Biochemist: How does a binder grip a helix whose small hydrophobic patch is ringed by charged and polar side chains? That is the problem posed by this site on a bacterial DUF302 domain-containing protein, and the candidate is an 80-residue helical minibinder.

The target sequence is: MNQLYVREAQGSVDVTGLRLEAAVQAHKFGVIGVIDLKGKMAEKGVAFDNECRIFEVCNPVRAKQVLTKDMRIATALPCRIAVYEEGGKVKVATLLPTETLRLFAVPELEPVAQEIETEIKAMIDEATRG

The starting binder is: SDEEYFEEFMDILNILKRALKNQRDDMTKKEYKELRELGEELQRYADEQIKRKELKKRFDEEMEKFMKELEEAGEELEKQ

In silico complex, binder last:
Amino acid sequence: MNQLYVREAQGSVDVTGLRLEAAVQAHKFGVIGVIDLKGKMAEKGVAFDNECRIFEVCNPVRAKQVLTKDMRIATALPCRIAVYEEGGKVKVATLLPTETLRLFAVPELEPVAQEIETEIKAMIDEATRG
Amino acid sequence: SDEEYFEEFMDILNILKRALKNQRDDMTKKEYKELRELGEELQRYADEQIKRKELKKRFDEEMEKFMKELEEAGEELEKQ
Repeated sequence: MNQLYVREAQGSVDVTGLRLEAAVQAHKFGVIGVIDLKGKMAEKGVAFDNECRIFEVCNPVRAKQVLTKDMRIATALPCRIAVYEEGGKVKVATLLPTETLRLFAVPELEPVAQEIETEIKAMIDEATRG
Repeated sequence: SDEEYFEEFMDILNILKRALKNQRDDMTKKEYKELRELGEELQRYADEQIKRKELKKRFDEEMEKFMKELEEAGEELEKQ
């Protein structure tokens, strides 16, 4: 069973990242942080050849829904979408929210997890369509 | 090619237009700022990558329409 959703992008990491941020906004989620891993490694003297950016995305209403049931779910928040180079391609990937939330064994949250997953997949699809 | 850049950046602009439409009635200051910054970043890419004057002019005209609409939404936000 694949716990990841992965799509190949058409543009550079920079342009794909911009496209993703636009899609996150169009779905009424927010980007609360962007982590440039290649840049961070370079600041510490660690060379890494591939671009890798992590977009932290959040919908406060959804965060409230899951945290109300189990505060331990904070360890899996916010949702993270990676835009990265691999094998000469640019890819966009996330851990499936339904798989992540199953770790906490709160089955009443399955419908919420599926709704979040549908939104995240749509954002990734929009970021990777040419 | 310049046509590929134009199409890519127009696609992104259309996503931004949709984001503004979806947020217009309940936009926060943070959302306004984020859309503005995304539009500005997109403009920088268009300035850098689209070399053909006709394509660049068409892109700039559409961006100007988006930015004007965003400015109007920002003015409504400040009436709070």

Structural biologist: All the structures and outcomes here are computed, with each effect judged by comparing predicted interfaces rather than by measurement. Each variant is built on the best design so far, the parent, and compared with it.

Biochemist: Binder I12 rests against target L18 and R19, and binder E34 hydrogen-bonds to target Q25. True or false: I12E/E34K strengthens predicted binding.

Structural biologist: False; predicted binding gets far weaker. The binder has no reliable placement, so new contacts can't be read. A likely cause is the cost of burying a carboxylate where isoleucine meets the hydrophobic patch. The starting design remains the parent.

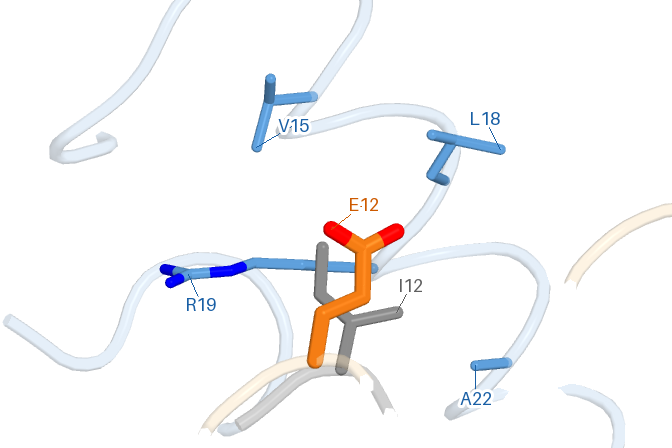
I12E beside target V15, L18, R19 and A22, with the old side chain gray, the new one orange and target residues blue. Only one of the repeated predictions is pictured each time, with dashes for its possible hydrogen bonds; the description keeps to bonds found in a majority of the models.

Biochemist: Binder R18 forms a salt bridge with target E126, while binder L38 lies against target L18 and E21. Does R18K/L38V raise, lower or preserve binding?

Structural biologist: It lowers predicted binding sharply. The lysine only grazes E126, and the valine keeps L18 but loses E21, although binder D26 gains a salt bridge to target K28. Valine may be too short to fill leucine's space, but either swap could contribute.

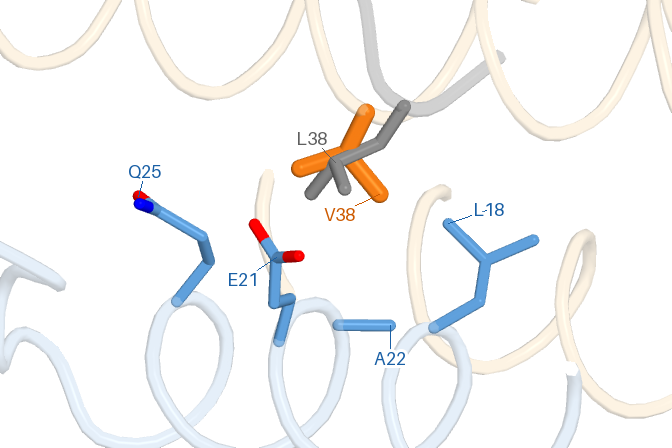
L38V with target L18, E21, A22 and Q25.

Biochemist: L16M/R18F changes binder L16, which touches target A22, and the arginine paired with target E126. Is it an improvement or a regression?

Structural biologist: A large predicted regression, with no trustworthy bound arrangement. An aromatic ring may sit poorly beside the target's glutamate, but there are no contacts to settle the cause.

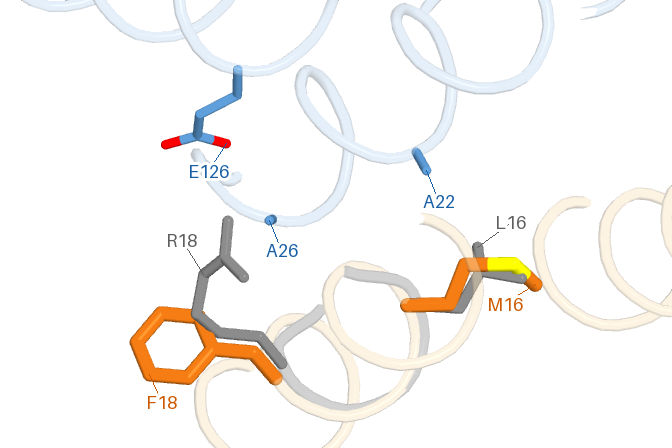
L16M/R18F laid onto the parent's pose, with target A22, A26 and E126.

Biochemist: On the binder's second helix, E31 just brushes target Q25 and L35 packs against it. True or false: E31S/L35Y is expected to bind more strongly.

Structural biologist: False; modelled binding is much weaker. Both new residues meet Q25 much as before. However, binder N22 loses its hydrogen bonds to target A26 and K28, and binder Q23 loses its bond to the Q25 side chain. The bulkier tyrosine may nudge the neighbouring helix out of position.

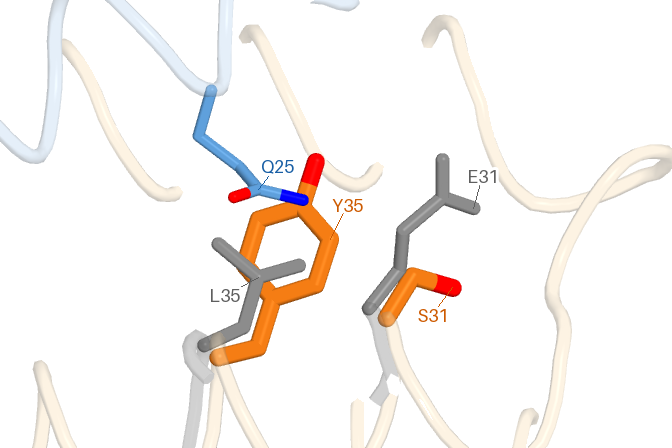
E31S/L35Y around target Q25.

Biochemist: L35Y/L42Y replaces the binder leucines that contact target Q25 and L18, respectively. Is binding raised, lowered or preserved?

Structural biologist: Greatly lowered, in the prediction, and no dependable complex emerges. Both variants carrying L35Y fare badly, suggesting limited room for a ring there, though neither isolates that swap.

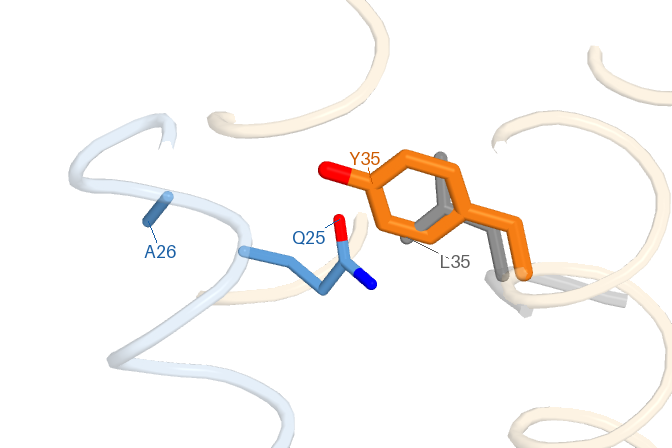
L35Y next to target Q25 and A26.

Biochemist: Binder I15 covers target A22 and A23, and binder Q23 hydrogen-bonds to the backbone and side chain of target Q25. Is I15Y/Q23V an improvement or a regression?

Structural biologist: A severe computed regression, with the binder's position left uncertain. Alanines let helices approach closely, so tyrosine may hold them apart. Valine also lacks glutamine's hydrogen-bonding amide.

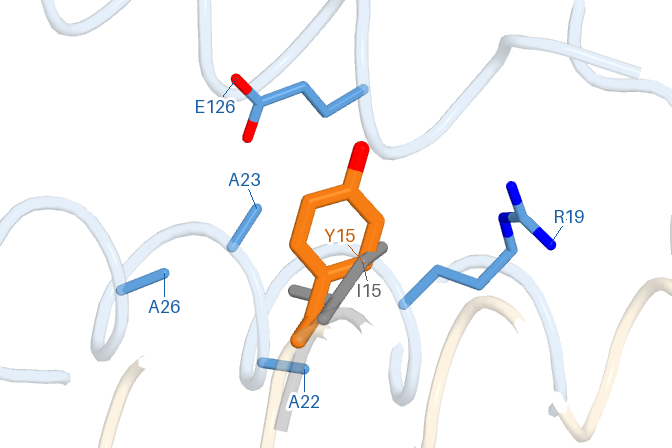
I15Y with target R19, A22, A23, A26 and E126.

Biochemist: Binder E34 bonds to target Q25, while binder E41 touches target L18 and sits near the like charge of target E21. True or false: E34S/E41W strengthens predicted binding.

Structural biologist: False; it is predicted to be far weaker, without a convincing docked structure. Removing a repulsive charge apparently isn't enough here. Tryptophan may be too bulky, or serine too short to reach the target.

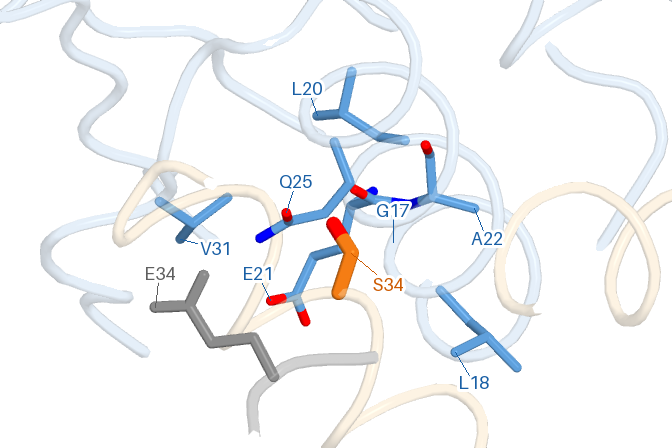
E34S laid onto the parent's pose, near target L18, E21, Q25 and V31.

Biochemist: Binder N22 hydrogen-bonds to the backbone of target A26 and, through its own backbone, to target K28. I15F/N22K replaces it along with the isoleucine over target A22 and A23. Does that raise, lower or preserve binding?

Structural biologist: It lowers expected binding steeply, and the binder can't be placed with confidence. Another aromatic at binder position 15 fits the crowding idea, but losing the asparagine's side-chain bond could matter as much.

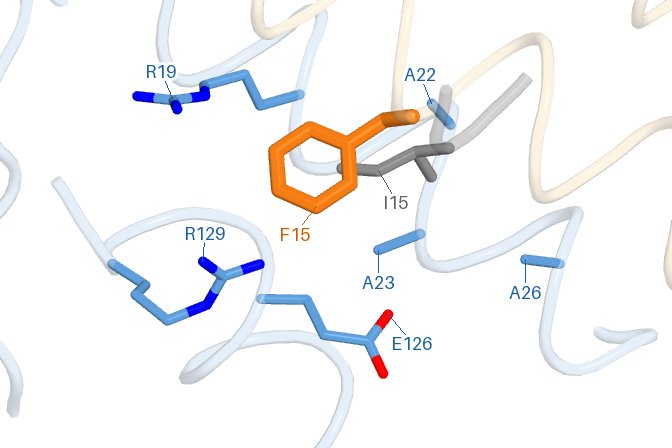
I15F among target R19, A22, A23, A26, E126 and R129.

Biochemist: E34K/E41R changes the binder glutamate bonded to target Q25 and the one beside target L18 and E21. Improvement or regression?

Structural biologist: A predicted improvement, and this becomes the parent. Binder K34 and R41 both form salt bridges with target E21, while lying against Q25 and L18, respectively. Binder Q23 gives up its bond to the Q25 side chain. Turning repulsion into attraction probably explains the gain, with the long side chains supplying packing too, though the credit can't be divided. It also makes I12E the likelier culprit in I12E/E34K.

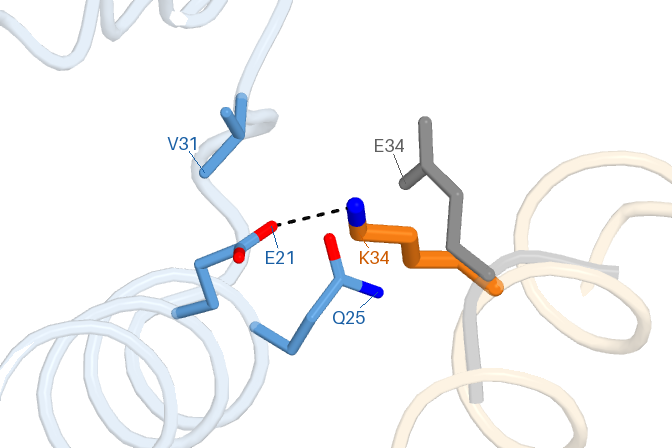
E34K with target E21, Q25 and V31.

Biochemist: Binder N22 holds the backbone of target A26, and binder L42 contacts target L18. True or false: N22Q/L42I improves on the new parent's predicted binding.

Structural biologist: False; computed binding gets weaker. Isoleucine still meets L18, but glutamine hardly reaches A26. Binder Q23 picks up target A26 and K28, and binder D26 pairs with K28, yet binder I15 loses target A23 and binder A19 loses target Q25. The longer amide may spoil the hydrogen-bond geometry and shift the helix.

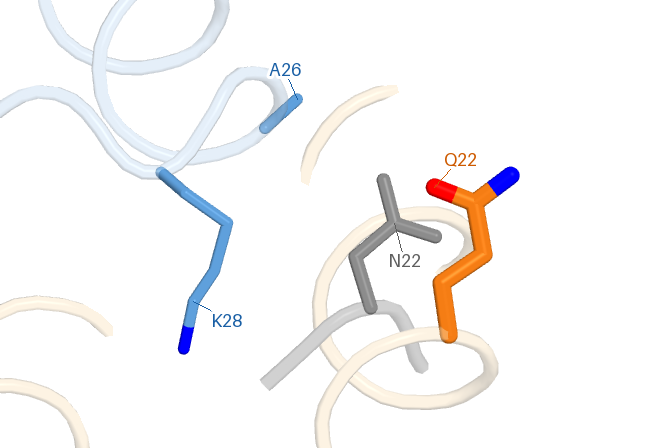
N22Q beside target A26 and K28.

Biochemist: Binder E31 skims target Q25, and binder Y45 spreads across target D14, V15 and L18. Does E31D/Y45H raise, lower or preserve binding?

Structural biologist: It raises predicted binding, so both swaps join the parent. The aspartate still only skims Q25, and histidine keeps just V15. Binder I12 loses target L18, while binder D26 gains a salt bridge to target K28. That bridge also appears in losing variants, so the contacts don't readily explain the gain.

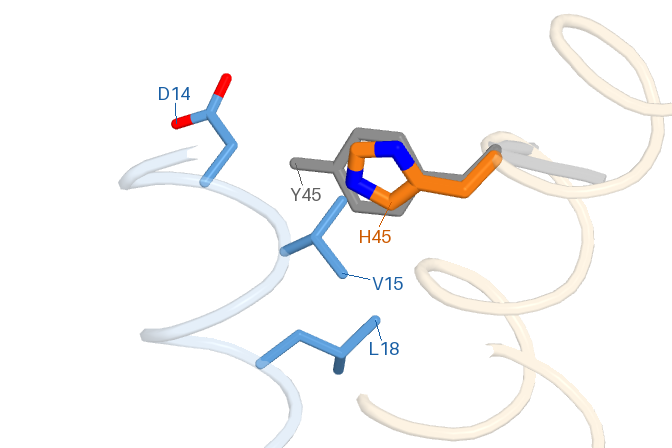
Y45H with target D14, V15 and L18.

Biochemist: Binder E48 and K68, on the second and third helices, make no lasting contact with the target. Is E48K/K68D an improvement or a regression?

Structural biologist: Neither; it is predicted to perform on par, and the parent stays. The new residues don't engage the target either, which probably explains why reversing their charges matters so little.

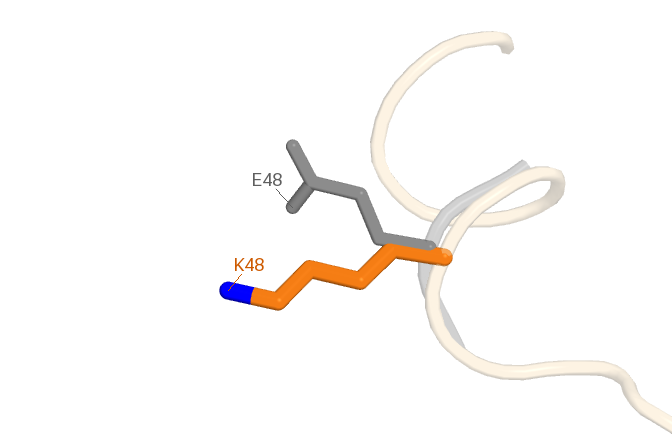
E48K, with no target residue near enough to be drawn.

Biochemist: Binder N22 now bonds to the backbone of target A26 and leans on target K28, while binder L38 sits on target L18 and E21. True or false: N22V/L38Q strengthens modelled binding.

Structural biologist: False; predicted binding weakens. Both new residues pack against the same partners, but valine can't make the side-chain hydrogen bond. Binder Q38 and Q23 gain bonds to target Q25, and binder K34 trades its salt bridge with target E21 for a bond to the backbone of target V31. The new bonds apparently don't repay what is lost.

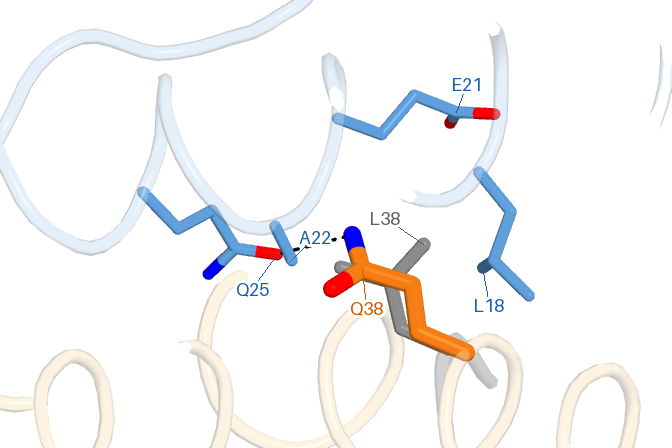
L38Q amid target L18, E21, A22 and Q25.

Biochemist: Binder D11 and R18 form salt bridges with target R19 and E126, respectively. Does D11W/R18H raise, lower or preserve binding?

Structural biologist: It lowers computed binding greatly, leaving no credible binding geometry. Rings may fit poorly along this charged edge, but the result can't show whether the bridges themselves are needed.

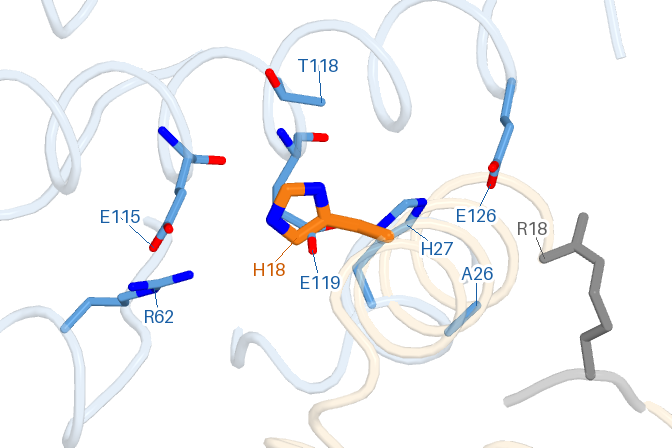
R18H laid onto the parent's pose, with target residues including A26, H27 and E126.

Biochemist: D11H/L38F alters the binder aspartate paired with target R19 and the leucine on target L18 and E21. Is that an improvement or a regression over the parent?

Structural biologist: A large regression, by prediction. Histidine rests on R19, whose salt bridge passes to binder E8, and phenylalanine adds target A22 to the leucine's contacts. But binder K34 loses target E21 and Q25, and binder N22 loses its bond to target A26. The ring may wedge those partners apart.

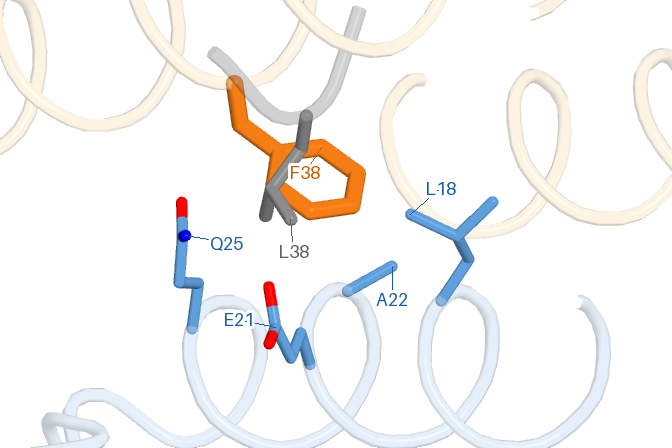
L38F with target L18, E21, A22 and Q25.

Biochemist: Binder A19 nestles against target Q25 and A26, next to binder R18 and its bridge to target E126. True or false: R18L/A19L strengthens predicted binding.

Structural biologist: False; expected binding is far weaker. Binder L18 finds no steady partner, while binder L19 extends onto target A22. Binder I15 and L16 lose that alanine, and binder N22 loses its bond to target A26. Despite other new contacts with target A22 and Q25, the larger residue at 19 seems to displace its neighbours.

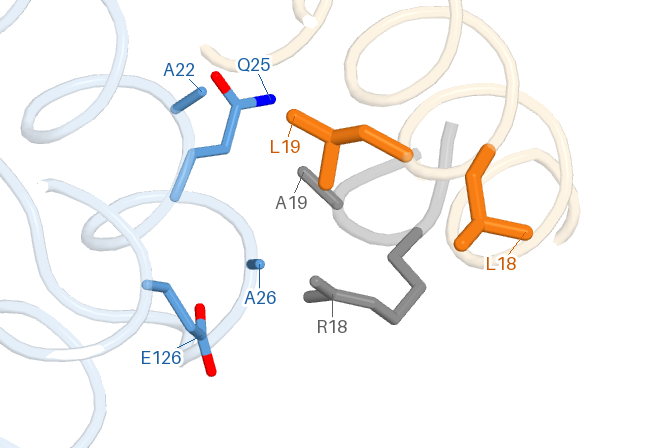
R18L/A19L with target A22, Q25, A26 and E126.

Biochemist: D11T/R18Q again replaces the binder's salt-bridge partners for target R19 and E126. Is binding raised, lowered or preserved?

Structural biologist: Preserved, according to the prediction, so the parent is kept. Threonine scarcely meets R19 and glutamine has no steady contact, but binder E8 takes over the R19 bridge and binder Q23 touches target K28. The original bridges therefore look dispensable. Earlier losses involving these positions probably reflect the particular replacements or their companion swaps.

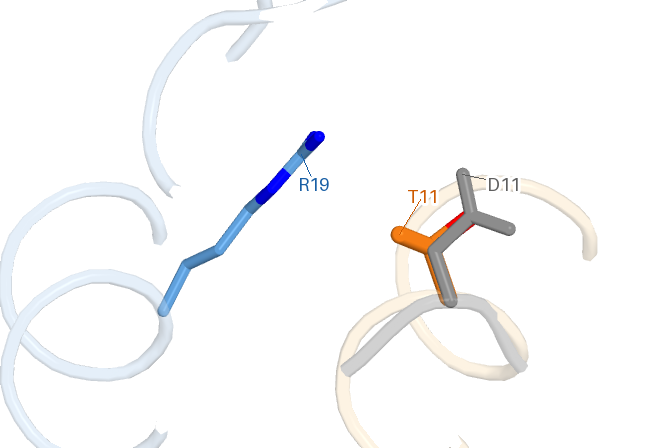
D11T beside target R19.

Biochemist: Binder I15 lies over target A22 and A23, and binder Q23 bonds to the backbone of target Q25. Is I15L/Q23T an improvement or a regression?

Structural biologist: Neither; modelled binding is on par, and the parent stands. Leucine covers both alanines and reaches target E126, while binder I12 regains target L18. Threonine only brushes target Q25 and K28. An aliphatic residue of similar size seems acceptable at 15, and the glutamine's bond is either minor or offset by the added packing.

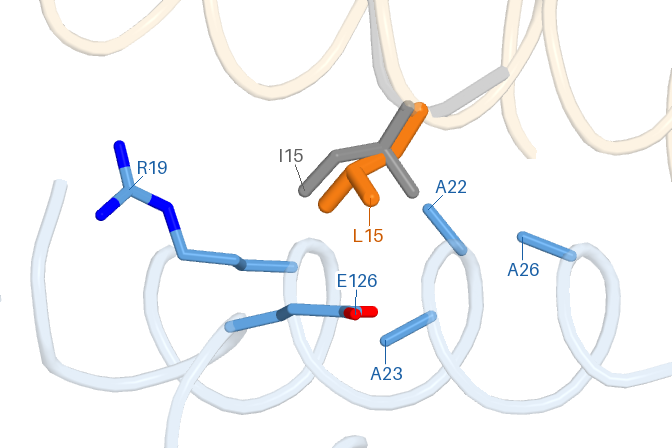
I15L with target R19, A22, A23, A26 and E126.

Biochemist: Which design comes out best overall?

Structural biologist: The one carrying E31D/E34K/E41R/Y45H. It is predicted to bind better than the start, with a confidently modelled interface.

Its sequence is: SDEEYFEEFMDILNILKRALKNQRDDMTKKDYKKLRELGERLQRHADEQIKRKELKKRFDEEMEKFMKELEEAGEELEKQ

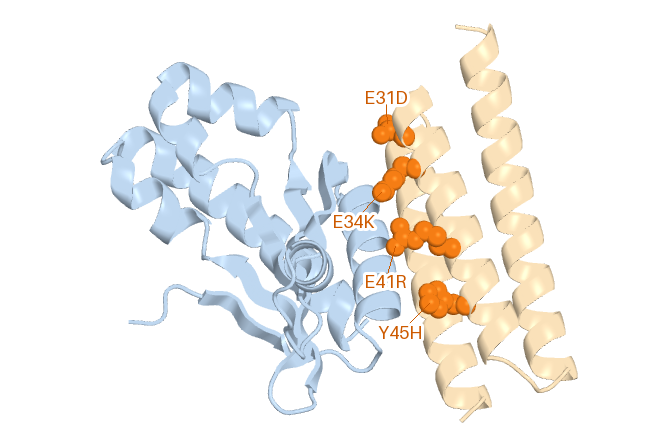
The whole final complex, with the target pale blue, the binder pale orange and the side chains of E31D/E34K/E41R/Y45H as orange spheres.

Biochemist: So what does this target want from a binder?

Structural biologist: The predictions favor two helices fitted closely against the target's surface from V15 to A26. Binder E8, F9 and H45 cover target V15, while aliphatic side chains at binder 12, 15, 16, 35, 38 and 42 carry the central packing, with a small alanine at 19. They also favor asparagine at binder 22 for the backbone of target A26, and long, positive side chains at binder 34 and 41 around target E21. The salt bridges from binder 11 and 18 can give way to threonine and glutamine, at least with binder E8 available to target R19.

Because the swaps come in pairs, individual preferences remain inferences. Still, the predictions argue against a negative charge at binder 12, aromatic rings at 15, 35 or 38, extra bulk at 19, a shorter or polar residue at 38, and replacing N22. On this alanine-rich surface, they favor a snug aliphatic fit with complementary charge beside it.